Biochemist: Which surface of the endoribonuclease YbeY from Mycoplasmopsis synoviae does this 63-residue minibinder cover?

Target: MVKNTNLINISTYKNDVIYFEKEMHEILNNFAKYFKINKQIILDVSIVSSYTSRKLNFEYRQKDKTTDILSFGYDDFDLYDKMPFLNLGELVICNNKIKKQAIIFNHSIKREFLYLFTHGLVHLYGYDHQSEKEKKEMDFIVDSIFNPLKITRND

Starting binder: NIYEEIKKRASENPSKARLLRSQKLEAEGETYILLVVHFEGFPVVFIIVGDNIEVFVEKAEEV

Modelled complex:
């Protein structure tokens, strides 16, 4: 049986939005390989303005501020065990925050975007970074998925 | 426990949900309809296949 290709549904504000669809698919493929996911993965990604980021953060988290990335996922990923696909959820990414963070951390916009995207995937899959142990585990997983793309600070 | 309560109420009152987006998927000879809705302050996903409906409550988190 031929496996259905993983699906990333990307929506953007305005026509000239920075995103890296080829690399996002490569990261999602590495993510699936790392976790041995054989099902088709469905992911929604919304690239939004600072205003929309703030509005969503307030509406769903009661935080009245812009943030770089929000996730809309599930507490129990086992809920999808019955389905022939894995609906991983949605990532909402604020490119204006990404641009500012790239400057602050001395990274390319491409690197900052794709690293946070990778982090978002791992978070959707149930990982967090609230303790030092959790942070080290999550960082290791994220690096294992991201580093094979060989995207450096200067890209 | 609020997520289980929202799941139950959304299952019982789907007409009160506000549609945000929808998607159609074909898998294993079946057509799946995914509806992402706003219900009582939560994002909820309905997955419809044939006569069956599964309901999932999403949790918004900062990454």
């Amino acid at each position: 049986m031929v496996k259905n290709t993983n699906l990333i549904n990307i929506s953007t504000y305005k026509n000239d939005v920075i995103y890296f669809e080829k690399e996002m698919h490569e990261i999602l493929n590495n993510f699936a390989k790392y976790f041995k996911i054989n099902k088709q993965i469905i992911l929604d990604v919304s690239i939004v303005s600072s205003y929309t980021s703030r509005k969503l953060n307030f509406e769903y988290r009661q935080k009245d501020k812009t943030t770089d990335i929000l996730s809309f996922g599930y507490d129990d990923f086992d809920l999808y065990d019955k389905m022939p696909f894995l609906n991983l959820g949605e990532l909402v990414i604020c490119n204006n925050k990404i641009k500012k963070q790239a400057i602050i951390f001395n990274h390319s916009i491409k690197r900052e975007f794709l690293y946070l995207f990778t982090h978002g995937l791992v978070h959707l899959y149930g990982y967090d970074h609230q303790s030092e142990k959790e942070k080290k585990e999550m960082d290791f997983i994220v690096d294992s998925i991201f580093n094979p793309l060989k995207i450096t600070r200067n890209d | 426990n609020i997520y289980e309560e929202i799941k139950k109420r959304a299952s019982e009152n789907p007409s009160k949900a506000r549609l945000l987006r929808s998607q159609k998927l074909e898998a294993e000879g079946e057509t799946y309809i995914l509806l992402v809705v706003h219900f009582e302050g939560f994002p909820v996903v309905f997955i419809i296949v044939g006569d069956n409906i599964e309901v999932f409550v999403e949790k918004a988190e900062e990454v």

Structural biologist: It covers the target's strand from Ile69 to Gly73, pairing with it backbone to backbone. It also spreads over the target's aromatic Tyr60, Phe72 and Tyr74 and a nonpolar loop from Met83 to Phe85. These structures and all the outcomes are predictions, with no measurements behind them.

Biochemist: With the starting binder as the incumbent, what does mutating it with p.Ile47Ser do?

Structural biologist: The mutant ranks far worse. Ile47, on binder strand 3, rests against the target's Tyr80, Met83 and Phe85, and with serine no reliable complex emerges. A small polar group probably cannot fill that hydrophobic patch.

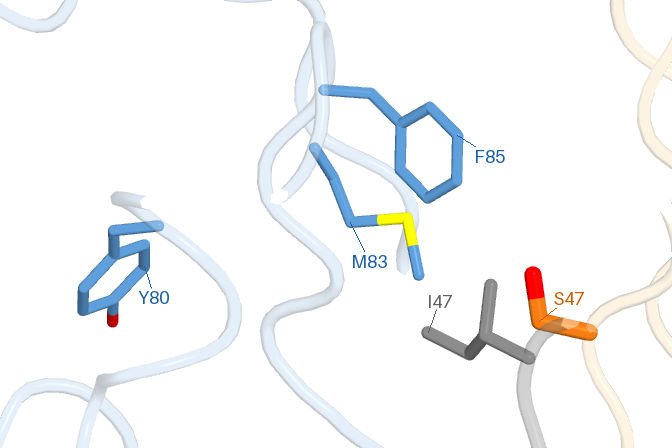
The p.Ile47Ser site, with the old side chain gray, the new one orange, and target Tyr80, Met83 and Phe85 blue. Dashes in these pictures mark polar contacts in a single prediction; the discussion ignores those that don't recur across predictions.

Biochemist: And p.Gly41Val, in a loop?

Structural biologist: It scores below the incumbent. Glycine grazes target Tyr60, and valine only brushes that residue and Glu59. Some contacts form elsewhere, but binder Arg21 loses its salt bridge to target Glu90. The loop may need glycine's flexibility.

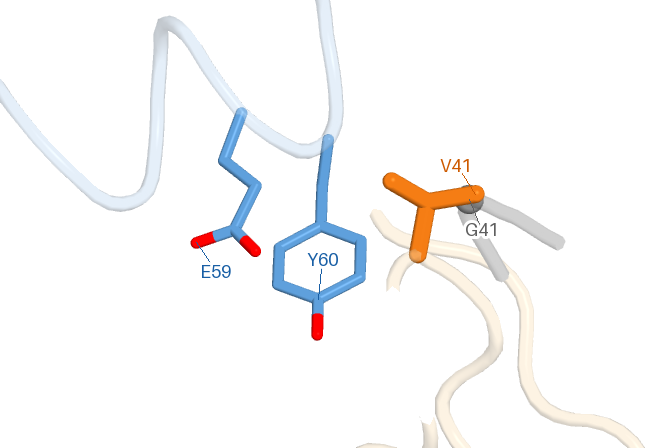
The p.Gly41Val site beside target Glu59 and Tyr60.

Biochemist: What about p.Leu34Glu, on strand 2?

Structural biologist: That is computed to be unfavorable. Leucine's packing against target Phe85 gives way to hydrogen bonds with target Tyr74 and Asn87, but the new carboxylate lies near target Asp44. Binder Ile47 also loses Phe85. Repulsion and lost packing plausibly outweigh the new bonds.

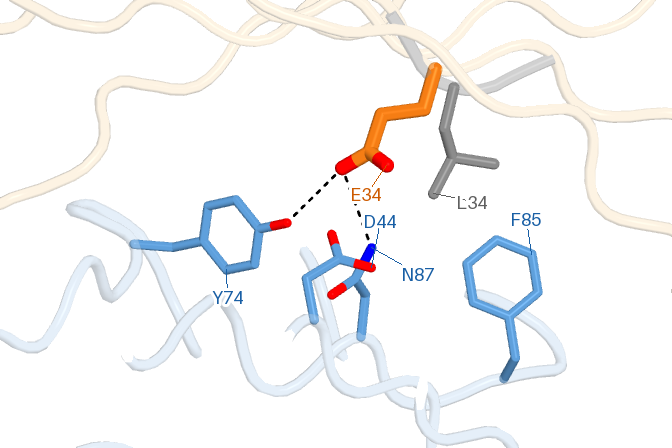
The p.Leu34Glu site with target Asp44, Tyr74, Phe85 and Asn87.

Biochemist: How does p.Phe46Tyr fare on strand 3?

Structural biologist: It ranks much lower. Phe46 has no consistent contact with the target, yet the mutant cannot be placed with confidence. The contacts don't explain this.

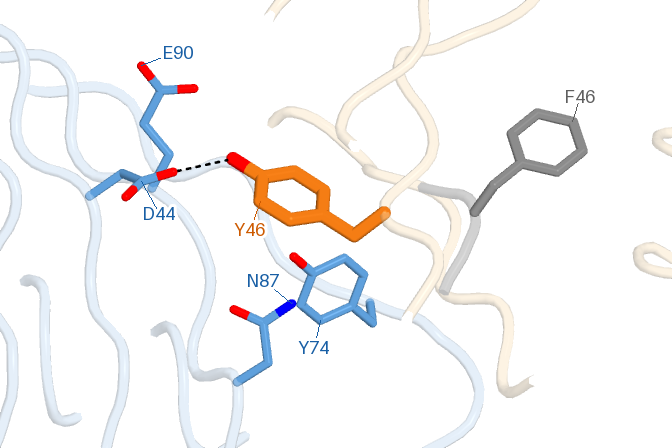
The p.Phe46Tyr site with target Asp44, Tyr74, Asn87 and Glu90.

Biochemist: And p.His38Phe, on strand 2?

Structural biologist: It is predicted to weaken binding greatly. His38 lies against target Glu59 and Tyr60, hydrogen-bonding to the latter, whereas the mutant has no dependable binding arrangement. Phenylalanine keeps a ring but lacks the polar nitrogens, which suggests that bond matters.

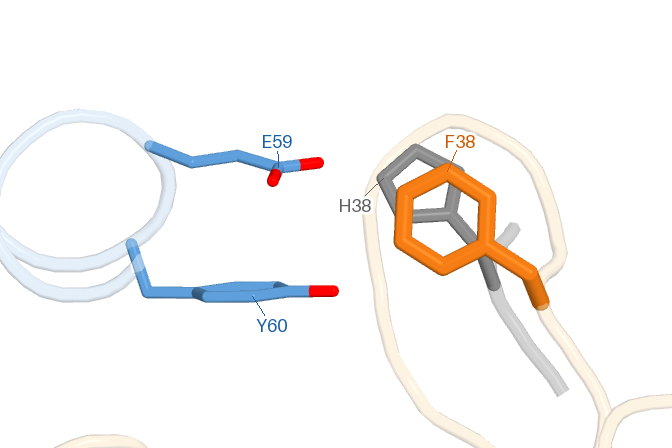
The p.His38Phe site next to target Glu59 and Tyr60.

Biochemist: What happens with p.Glu26Gln, on strand 1?

Structural biologist: It ranks about level, so the incumbent stays. Glutamate only skims target Asn4 and glutamine finds no lasting partner, so this charge seems to matter little.

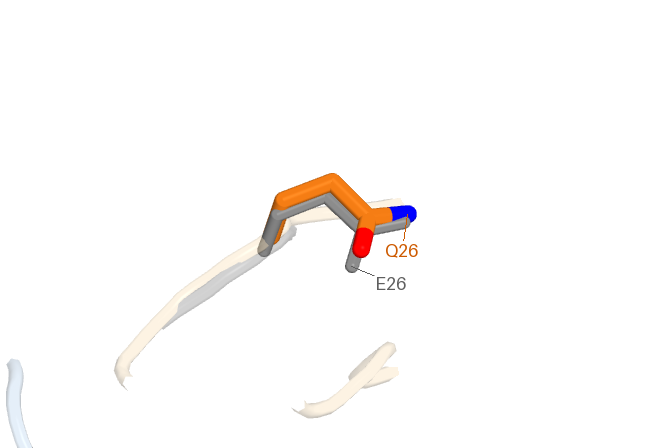
The p.Glu26Gln site, with no target residue near enough to draw.

Biochemist: And p.Glu58Ser, on strand 4?

Structural biologist: The ranking hardly moves, and serine isn't kept. Glu58 touches target Phe72 and Tyr74 and hydrogen-bonds to Tyr74, while serine retains only Phe72. That bond apparently brings little net benefit.

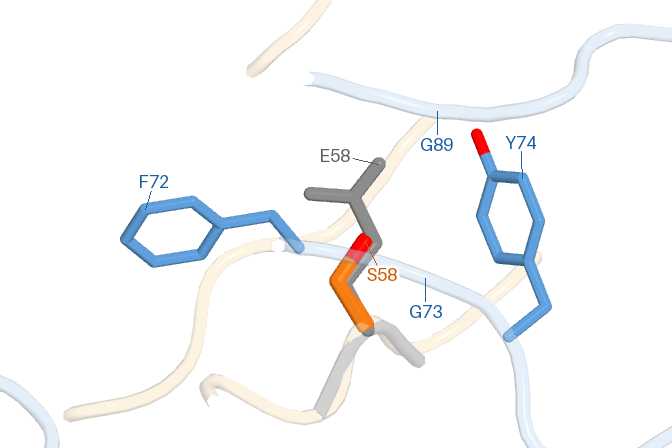
The p.Glu58Ser site with target Phe72, Gly73, Tyr74 and Gly89.

Biochemist: What about p.Glu58Leu?

Structural biologist: It scores above the incumbent and replaces it. Leucine also gives up the hydrogen bond, but lies across target Phe72, Gly73 and Tyr74. Since removing the charge with serine makes little difference, the gain probably comes from nonpolar bulk against this aromatic surface.

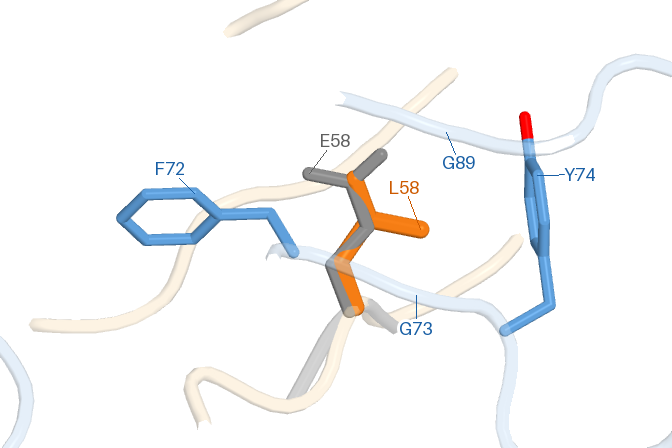
The p.Glu58Leu site with target Phe72, Gly73, Tyr74 and Gly89.

Biochemist: With Leu58 in place, what does p.Ala60Asp do?

Structural biologist: It is computed to be strongly unfavorable. Binder Ala60, on strand 4, nestles among target Tyr60, Arg61 and Phe72, and aspartate leaves no trustworthy complex. Despite the nearby arginine, the space probably cannot take a larger, charged group.

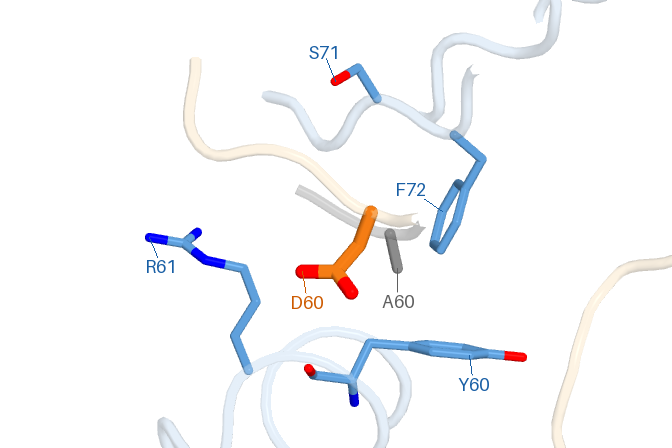
The p.Ala60Asp site among target Tyr60, Arg61, Ser71 and Phe72.

Biochemist: And its neighbor, p.Glu61Tyr?

Structural biologist: That mutant scores far below the incumbent. Tyrosine keeps the backbone pairing with target Ser71 and still touches target His123, but loses the hydrogen bond to His123 and another to Ser71. Binder Val63 also loses contact with target Ser71 and His129. The bulky ring seems to disrupt a polar network holding the binder's tail.

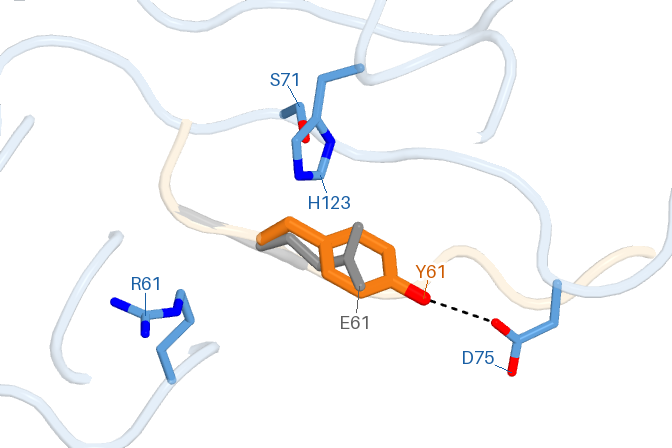
The p.Glu61Tyr site with target Arg61, Ser71, Asp75 and His123.

Biochemist: How does p.Leu20Tyr do, on strand 1?

Structural biologist: It ranks lower. Leucine lightly touches target Tyr60, while tyrosine makes no persistent contact. So small a loss is at most a partial explanation.

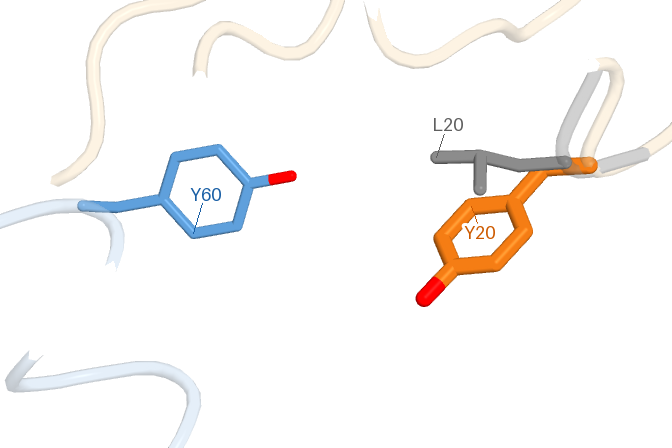
The p.Leu20Tyr site near target Tyr60.

Biochemist: And p.Leu20His?

Structural biologist: This too ranks worse. Histidine likewise loses target Tyr60, although binder Arg21 gains packing against target Asp44. With both rings faring poorly, leucine may simply suit the binder's own structure better.

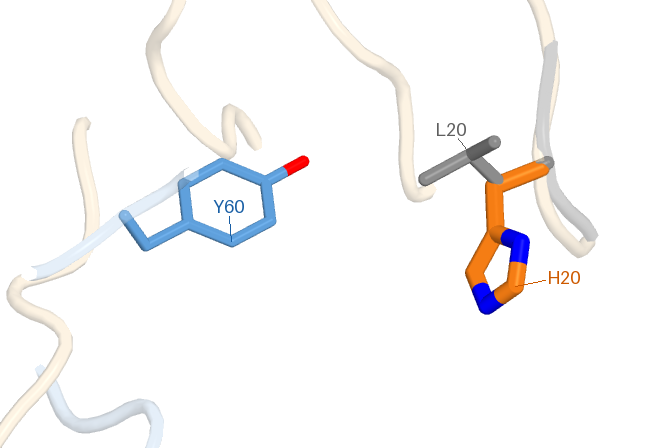
The p.Leu20His site near target Tyr60.

Biochemist: What about p.Arg21Lys, on the same strand?

Structural biologist: It is predicted to strengthen binding, and the mutant becomes the incumbent. Lysine keeps both salt bridges, to target Asp44 and Glu90. Elsewhere, target Asp75 gains packing from binder Tyr3 and a salt bridge from binder Lys7, though the binder's like-charged Glu4 also comes close. The shorter side chain may let the binder settle differently.

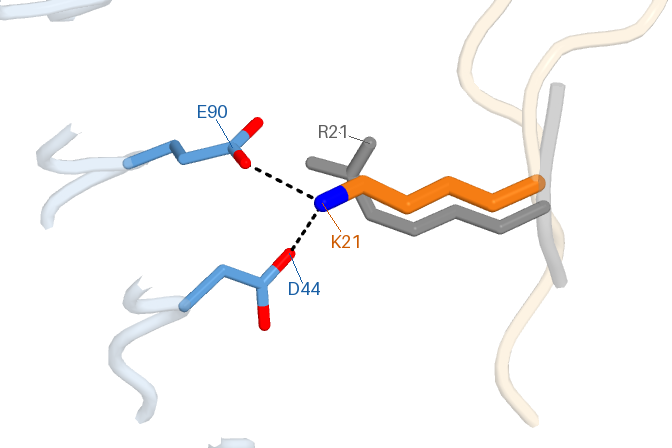
The p.Arg21Lys site with target Asp44 and Glu90.

Biochemist: On top of Lys21 and Leu58, what does p.Glu54Asp do?

Structural biologist: It scores about the same and isn't carried forward. This strand 4 position trades packing against target Met83 for a salt bridge with target Lys82, apparently an even exchange.

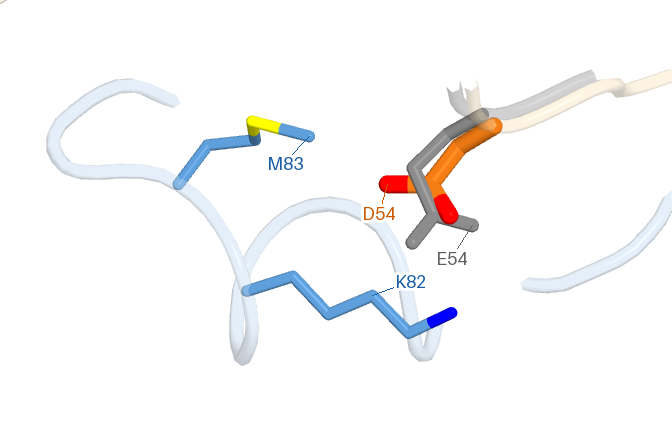
The p.Glu54Asp site beside target Lys82 and Met83.

Biochemist: And p.Pro43Gln, on strand 3?

Structural biologist: The mutant ranks higher and takes over as incumbent. Glutamine meets target Tyr60 and Phe72, as proline does. Binder Glu4 no longer sits near target Asp75, but binder Lys7 loses its bridge there, and binder His38 loses a hydrogen bond to target Glu59. These contacts give no clear reason. Perhaps the strand benefits from the backbone NH that proline lacks.

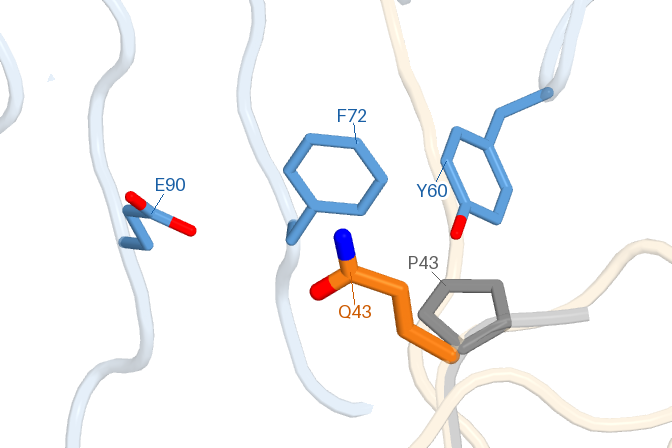
The p.Pro43Gln site with target Tyr60 and Phe72.

Biochemist: What does p.Phe46Tyr do in this background?

Structural biologist: It is essentially neutral, so Phe46 stays. Neither ring holds a regular contact with the target. The same mutation ranks far worse in the starting binder, so its effect may depend on background or reflect uncertainty in the predictions.

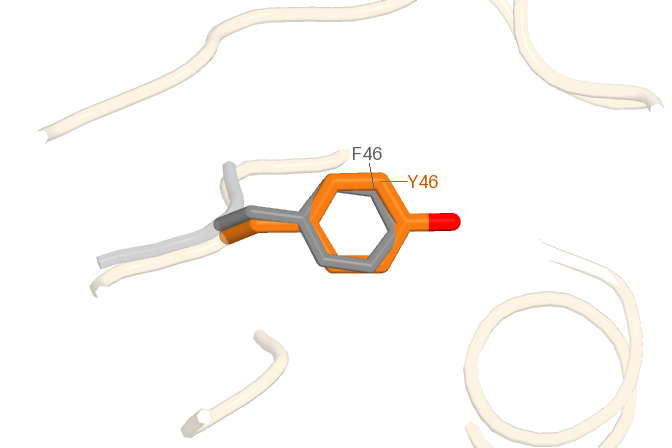
The p.Phe46Tyr site, with no target residue close enough to show.

Biochemist: Which design is best overall?

Structural biologist: The one carrying p.Arg21Lys, p.Pro43Gln and p.Glu58Leu. It ranks far better than the start, and its interface is predicted with confidence.

Final binder: NIYEEIKKRASENPSKARLLKSQKLEAEGETYILLVVHFEGFQVVFIIVGDNIEVFVLKAEEV

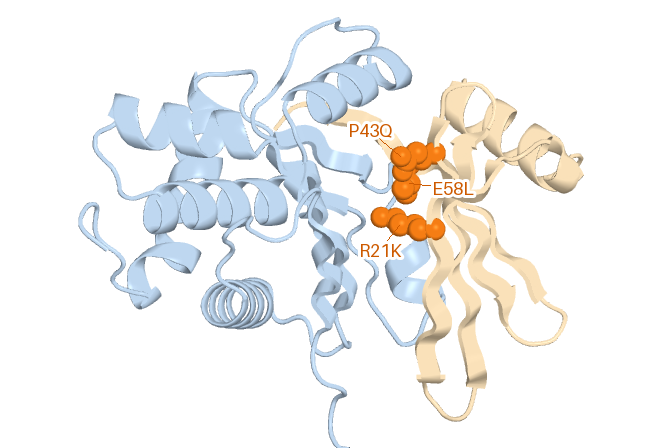
The whole final complex, with the target pale blue, the binder pale orange, and the side chains from p.Arg21Lys, p.Pro43Gln and p.Glu58Leu as orange spheres.

Biochemist: So what does this target want from a binder?

Structural biologist: The predictions favor backbone pairing of binder Lys59, Glu61 and Val63 with target Gly73, Ser71 and Ile69. Along that binder strand, they favor nonpolar leucine at 58 against target Phe72 and Tyr74, small alanine at 60, and glutamate at 61 to hydrogen-bond with target His123.

The target's loop from Met83 to Phe85 is best met by hydrophobic side chains, such as binder Leu34 and Ile47. Its acidic Asp44 and Glu90 pair with a positive charge at binder position 21, where lysine is preferred to arginine. Around target Tyr60, the favored binder residues are a hydrogen-bonding histidine at 38 and glutamine rather than proline at 43.

In the binder, the predictions argue against acids at 34 or 60, serine at 47, phenylalanine at 38 and tyrosine at 61. They also favor keeping Leu20 and Gly41, even though both make only glancing contact with the target.